Point mutations in a minibinder against an integron gene cassette protein

The target is a bacterial integron gene cassette protein, and the sequence used here may represent a single domain of it.

Target sequence: MNIFRSEPTSIAEWRQLVIEGQENAGFRLVEPVENYVVITLNAHTSNLAIASSVLAMDFLNYVHVKSNQHFQLLRTVGDQCLILAGLFPDRAKRKNVSADYFKNVGENAYYVLSFSAAPHQLDRSLFYQLFENFAELIEVLKAMRKLPACAH

The starting design is a minibinder of 65 residues: MKIDKNFTKEQKELLKEIEKAVKEGDVEEAISILPEAIKKFPNNFGLIDIILNAVVKLIKEIEKQ

Here is the predicted structure of the unmutated complex.
Amino acid sequence: MNIFRSEPTSIAEWRQLVIEGQENAGFRLVEPVENYVVITLNAHTSNLAIASSVLAMDFLNYVHVKSNQHFQLLRTVGDQCLILAGLFPDRAKRKNVSADYFKNVGENAYYVLSFSAAPHQLDRSLFYQLFENFAELIEVLKAMRKLPACAH
Amino acid sequence: MKIDKNFTKEQKELLKEIEKAVKEGDVEEAISILPEAIKKFPNNFGLIDIILNAVVKLIKEIEKQ
Repeated sequence: MNIFRSEPTSIAEWRQLVIEGQENAGFRLVEPVENYVVITLNAHTSNLAIASSVLAMDFLNYVHVKSNQHFQLLRTVGDQCLILAGLFPDRAKRKNVSADYFKNVGENAYYVLSFSAAPHQLDRSLFYQLFENFAELIEVLKAMRKLPACAH
Repeated sequence: MKIDKNFTKEQKELLKEIEKAVKEGDVEEAISILPEAIKKFPNNFGLIDIILNAVVKLIKEIEKQ
């Protein structure tokens, strides 16, 4: 499977890549966390080549999109920090921003969400797990990025 | 964490607001300040980092009690 082909990568294809990334990184994600990562990748990175062109200094301009809820803003920050730290680590280093900036901002965004998320219990537990496992998620995405399907 | 001469008057006012909210233990106010900072100053990574860490610290202290 090659995620750089002209057709959008399916959810099933993203899931297989994430599973292989877990195996190669040596981490096992619980199913709700794995599902979140798969859905987030599908929503944000259907074309990794285009996504990799985003400058780190313009990163927070993506969160400038109108939102009527600070939950949506914080979730976008967490998701985009995870993707940048995991899939595009070389761009983070090229951008006069500390190597740990995206890890720190992203995991803390998920932590705040875990405290202030909607009353649905699963959502609060999920964001806390994303916060807790943020470093592991980064390593899973880095391992996934190195798979032959992603190397082109 | 330093508030220094690199912040504008408006940015310093946001920092004072977050300091007040943290001192008073007002978690809802502290959380509400972060989106305002991101919307107004999206490229000021230092400001956003200060505010976010203050919110996280407050939440962690409340959860320990």

The site on the target is mostly helical. It comprises H70, L73, L74, V77 and K95, a series of residues from Y101 to F115, and Y128, with V65, K66, V97 and S116 contributed by loops. All structures and binding effects described here are predicted by computation, and none has been measured in a laboratory. Each variant is made from the best design so far, initially the starting design, and is compared with it.

The first variant carries I59L in helix 3 of the binder. The starting design cannot be placed reliably on the target, so I59 has no assigned partners. Where I59L is made, predicted affinity is about the same. The placement remains uncertain, and the mutation is not carried forward.

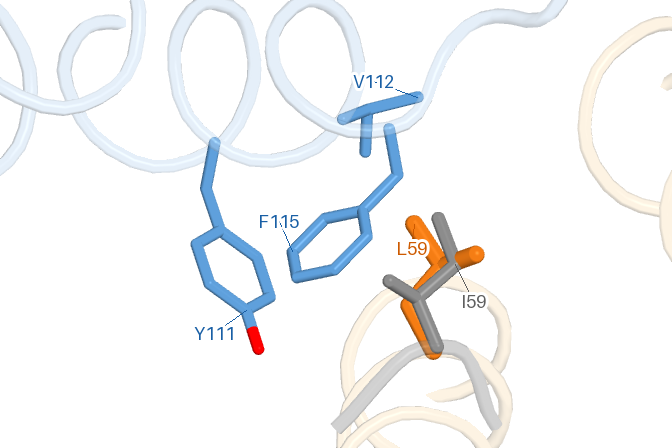
Binder mutation I59L with target Y111, V112 and F115, showing the old side chain in gray, the new one in orange and target residues in blue. Each close-up shows one of several predicted models, with close polar atoms joined by dashes; the text goes by what most predictions agree on, which may be fewer bonds.

L52W replaces a helix 3 leucine, whose contacts are likewise unknown, with tryptophan. This mutation is predicted to weaken affinity for the target and is dropped. No dependable binding geometry emerges, so the idea that the indole is too bulky for this position is only a conjecture.

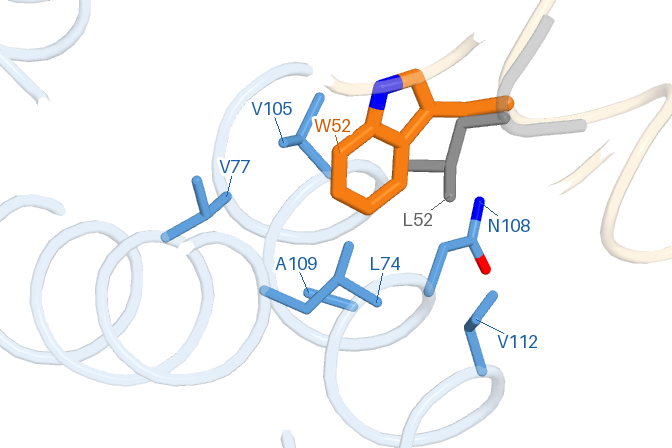
Binder mutation L52W with target L74, V77, V105, N108, A109 and V112.

P42K puts lysine in place of a binder loop proline with no established partners. The variant's modelled engagement with the target fades, and proline is retained. Contacts are again unresolved, although losing a rigid proline could plausibly loosen the connection between helices 2 and 3.

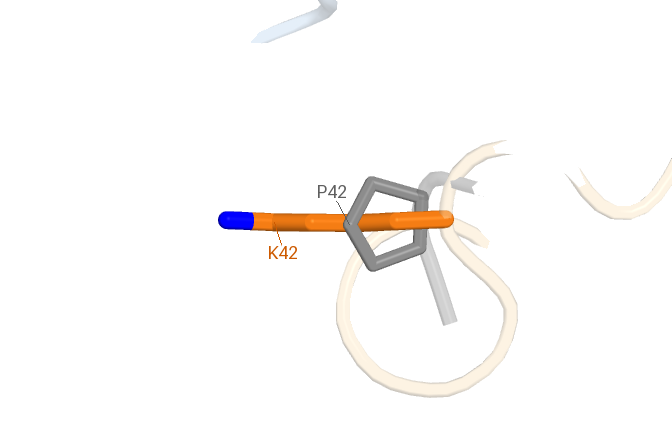
Binder mutation P42K, with the old binder laid onto the new pose and no target residue near enough to draw.

V56P introduces proline into helix 3, at a valine whose surroundings on the target are undetermined. V56P probably impairs binding, according to the prediction, and is discarded. The complex is too uncertain to interpret, but proline lacks the amide hydrogen needed for helical hydrogen bonding and may distort the middle of this helix.

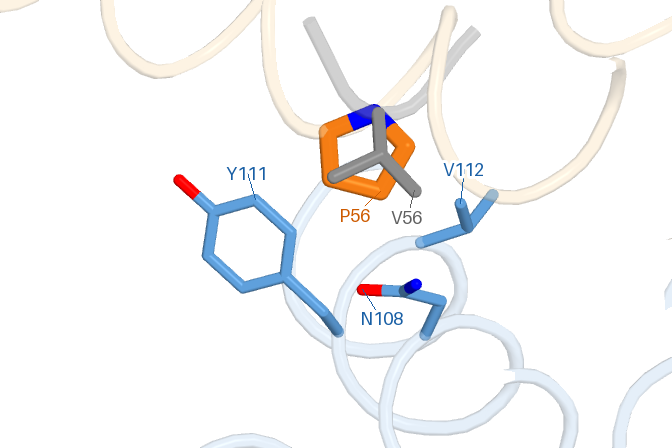
Binder mutation V56P with target N108, Y111 and V112.

I38Y exchanges a helix 2 isoleucine, also without assigned contacts, for a larger aromatic residue bearing a hydroxyl. The variant's computed affinity is lower than that of the best design so far, so isoleucine stays. Neither version has a trustworthy position on the target, and contacts cannot explain the difference.

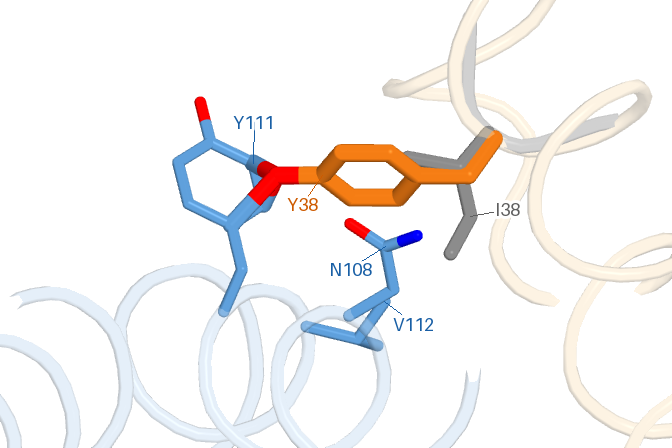
Binder mutation I38Y with target N108, Y111 and V112, the old binder being laid onto the new pose.

I59M returns to binder I59, its partners still undefined, and substitutes an unbranched side chain. With this mutation, predicted affinity slips, and the starting design is kept. No reliable contacts appear. Since leucine is tolerated here, the position may prefer a branched aliphatic residue to the more flexible methionine.

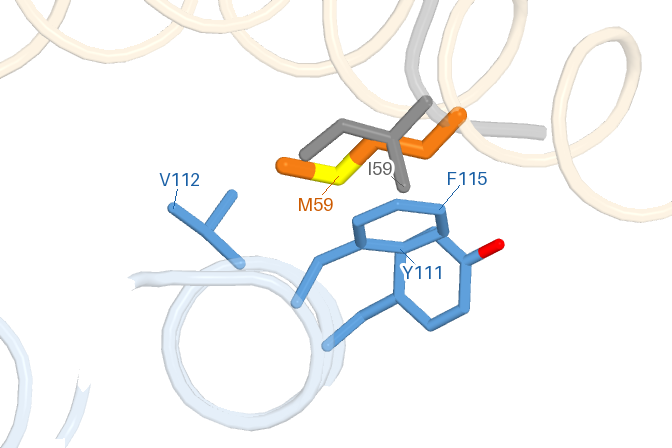
Binder mutation I59M with target Y111, V112 and F115.

L34M places methionine in helix 2, at a leucine that cannot be matched to any target residue. The mutation is expected to weaken affinity and is not adopted. Greater side-chain flexibility may be a cost, but the binder's orientation is too doubtful to support a structural explanation.

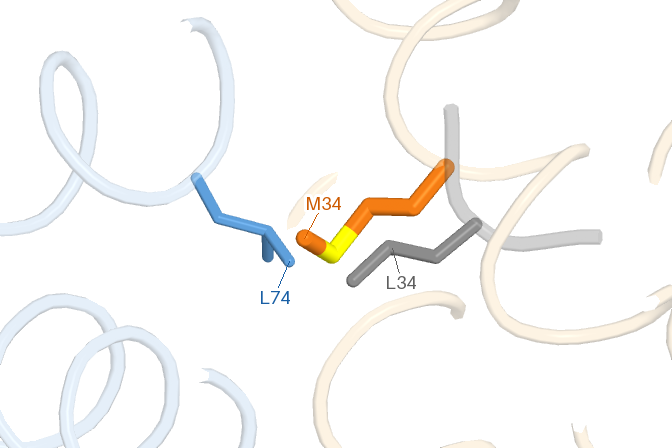
Binder mutation L34M with target L74.

V27L enlarges a valine near the beginning of helix 2, where contacts are also undetermined. The variant's predicted engagement with the target declines, and valine is kept. The binding mode is still unsettled, so a preference for the smaller side chain can only be inferred from the outcome.

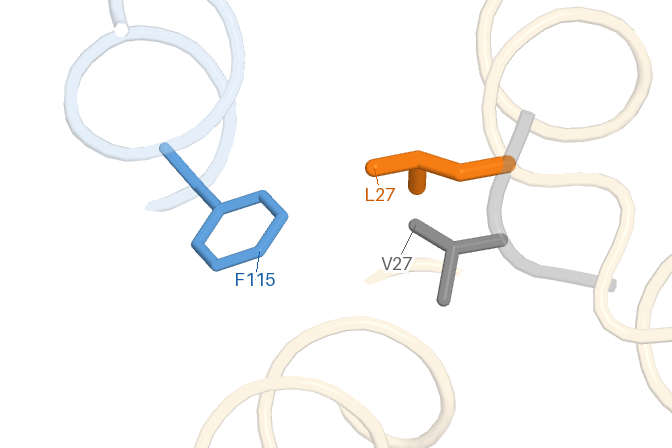
Binder mutation V27L with target F115.

E63R reverses a charge near the end of helix 3, replacing a glutamate with no known partners. E63R is predicted to improve binding, and this variant becomes the best design so far. The binder now adopts a well-defined position. Its R63 forms hydrogen bonds with target Y111 and S114, including the S114 backbone, and lies against target F115. The long arginine side chain can rest on an aromatic ring while donating several hydrogen bonds, which glutamate cannot donate, and this probably anchors the end of the helix.

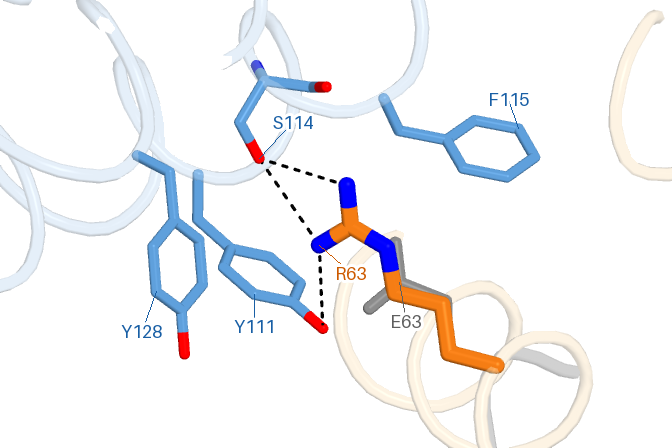
Binder mutation E63R with target Y111, S114, F115 and Y128.

K60Q, made on the E63R background, removes the charge of a helix 3 lysine that rests against target Y111. The variant's computed affinity seems about equal to that of the best design so far, and lysine is retained. Glutamine meets the same tyrosine, which suggests that the contact depends on the methylene groups both residues share and has little need for charge.

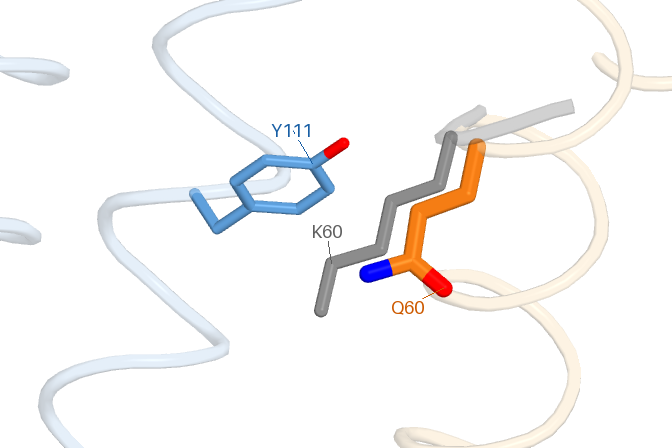
Binder mutation K60Q with target Y111.

D49E adds one methylene to a helix 3 aspartate that touches target Y101. Where D49E is made, predicted affinity climbs, and D49E+E63R becomes the best design so far. Binder E49 reaches target V105 as well as Y101, and binder F45 gains a contact with target K95. Because the charge is unchanged, the likely benefit is added reach, which may help seat this end of the helix.

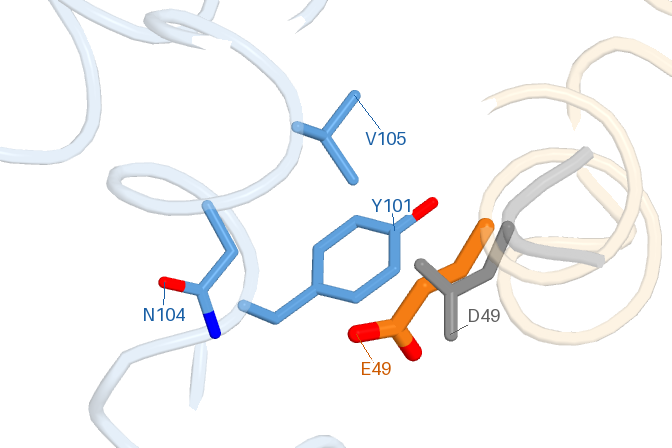
Binder mutation D49E with target Y101, N104 and V105.

F45H alters the beginning of helix 3, where the binder's phenylalanine sits among target L60, K95, V97 and Y101 and forms a hydrogen bond to Y101 through its own backbone. The mutation greatly weakens predicted affinity and is rejected. The binder can no longer be positioned with confidence. Histidine is smaller and more polar, and presumably substitutes poorly for a phenyl ring in this largely nonpolar pocket.

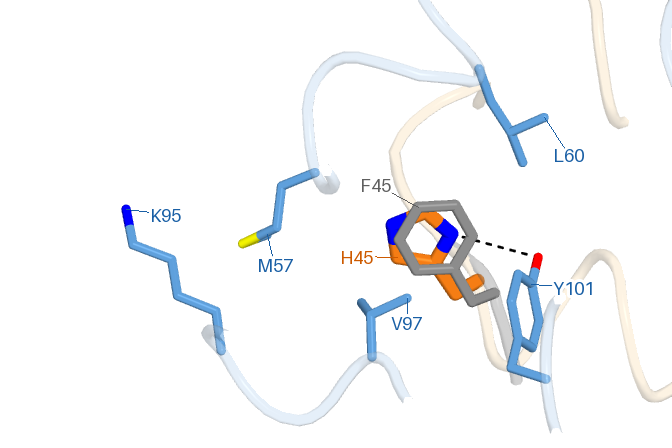
Binder mutation F45H with target M57, L60, K95, V97 and Y101.

E49S shortens and neutralizes the binder glutamate that lies against target Y101 and V105. The variant's modelled engagement with the target fades, so glutamate stays. Serine reaches only Y101, and binder F45 loses its contacts with target L60 and K95. Both aspartate and serine fare worse than glutamate, which points to side-chain length, although loss of charge may contribute here.

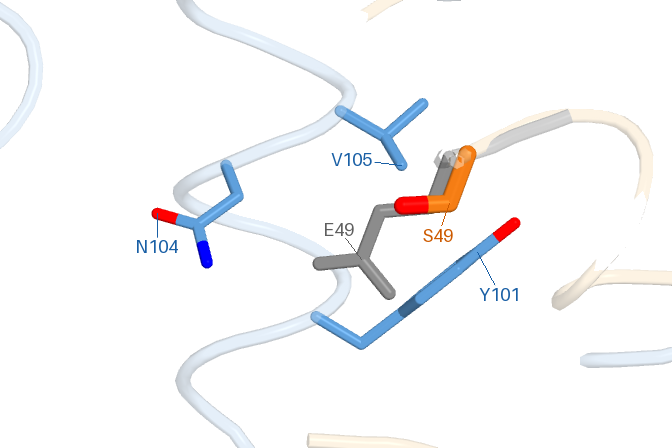
Binder mutation E49S with target Y101, N104 and V105.

K39I puts a branched hydrophobic residue in place of a helix 2 lysine that touches target L73. K39I probably makes little difference to predicted binding and is not carried forward. Isoleucine contacts the same leucine and gains no further partner, so the aliphatic part of lysine may already provide what this contact needs.

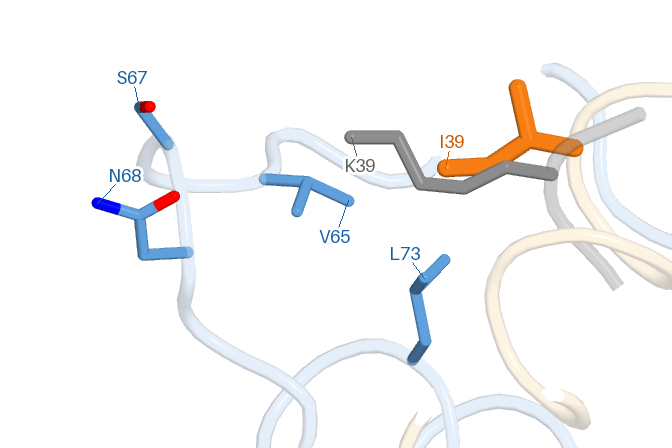
Binder mutation K39I with target V65, S67, N68 and L73.

P35V replaces a proline within helix 2 that lies against target H70. The variant's computed affinity is much higher than that of the best design so far, and P35V is kept alongside D49E+E63R. Valine preserves the H70 contact and adds one with target L73, while binder I31 loses touch with target F115. The new hydrophobic contact probably contributes, and restoring a backbone amide hydrogen may also make the helix more regular; this variant does not separate the two effects.

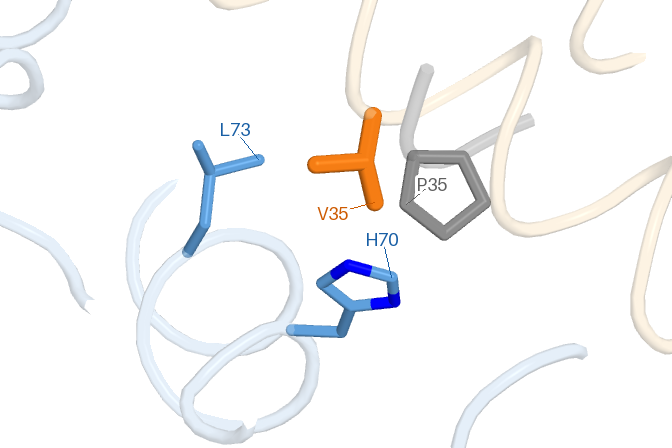
Binder mutation P35V with target H70 and L73.

F7W enlarges an aromatic residue in a binder loop that makes no persistent contact with the target. Where F7W is made, predicted affinity is essentially preserved, and phenylalanine is retained. Tryptophan finds no stable partner either, consistent with a position outside the interface.

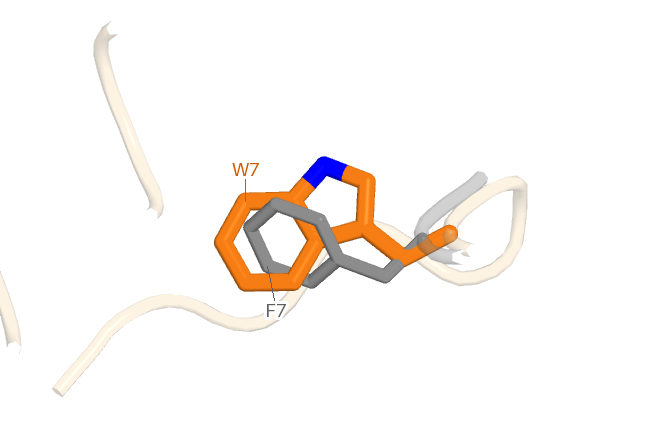
Binder mutation F7W, with no target residue near enough to draw.

The best design overall is P35V+D49E+E63R. It is predicted to bind far better than the starting design, and its interface is modelled with confidence.

Final sequence: MKIDKNFTKEQKELLKEIEKAVKEGDVEEAISILVEAIKKFPNNFGLIEIILNAVVKLIKEIRKQ

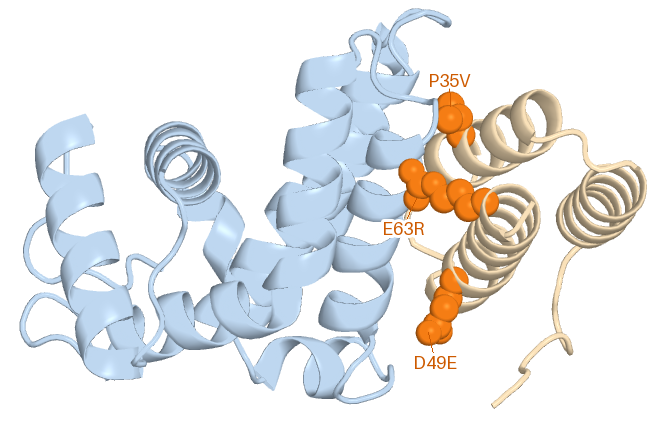
The whole final complex, with the target in pale blue, the binder in pale orange and the side chains of P35V+D49E+E63R as orange spheres.

Taken together, the predictions favor a binder that offers this target a mostly hydrophobic face built from two helices. On helix 2, binder V27 meets target F115, I31 meets V112, L34 meets L74, V35 meets H70 and L73, and I38 meets L73 and V77. On helix 3, binder L52, V55, V56, I59 and I62 together cover target V105, N108, Y111, V112 and F115. Branched aliphatic side chains appear to suit this face, with valine strongly preferred to proline at binder position 35.

Near the ends of helix 3, the predictions favor a nonpolar aromatic ring at binder position 45, against target K95, V97 and Y101, and arginine at 63, hydrogen bonded to target Y111 and S114. At binder position 49, glutamate is preferred to shorter residues beside target Y101, although neither its contact with target V105 nor that of binder F45 with target L60 persists in the final model. Binder positions 39 and 60 each accept another side chain that keeps the existing contact, and position 59 accepts leucine.

The predictions argue most strongly against histidine at binder position 45. They also disfavor proline at 56, larger residues at 27, 38 and 52, methionine at 34 or 59, and lysine in place of the loop proline at 42. These last cautions come from variants with no reliable placement on the target, so their structural causes remain uncertain.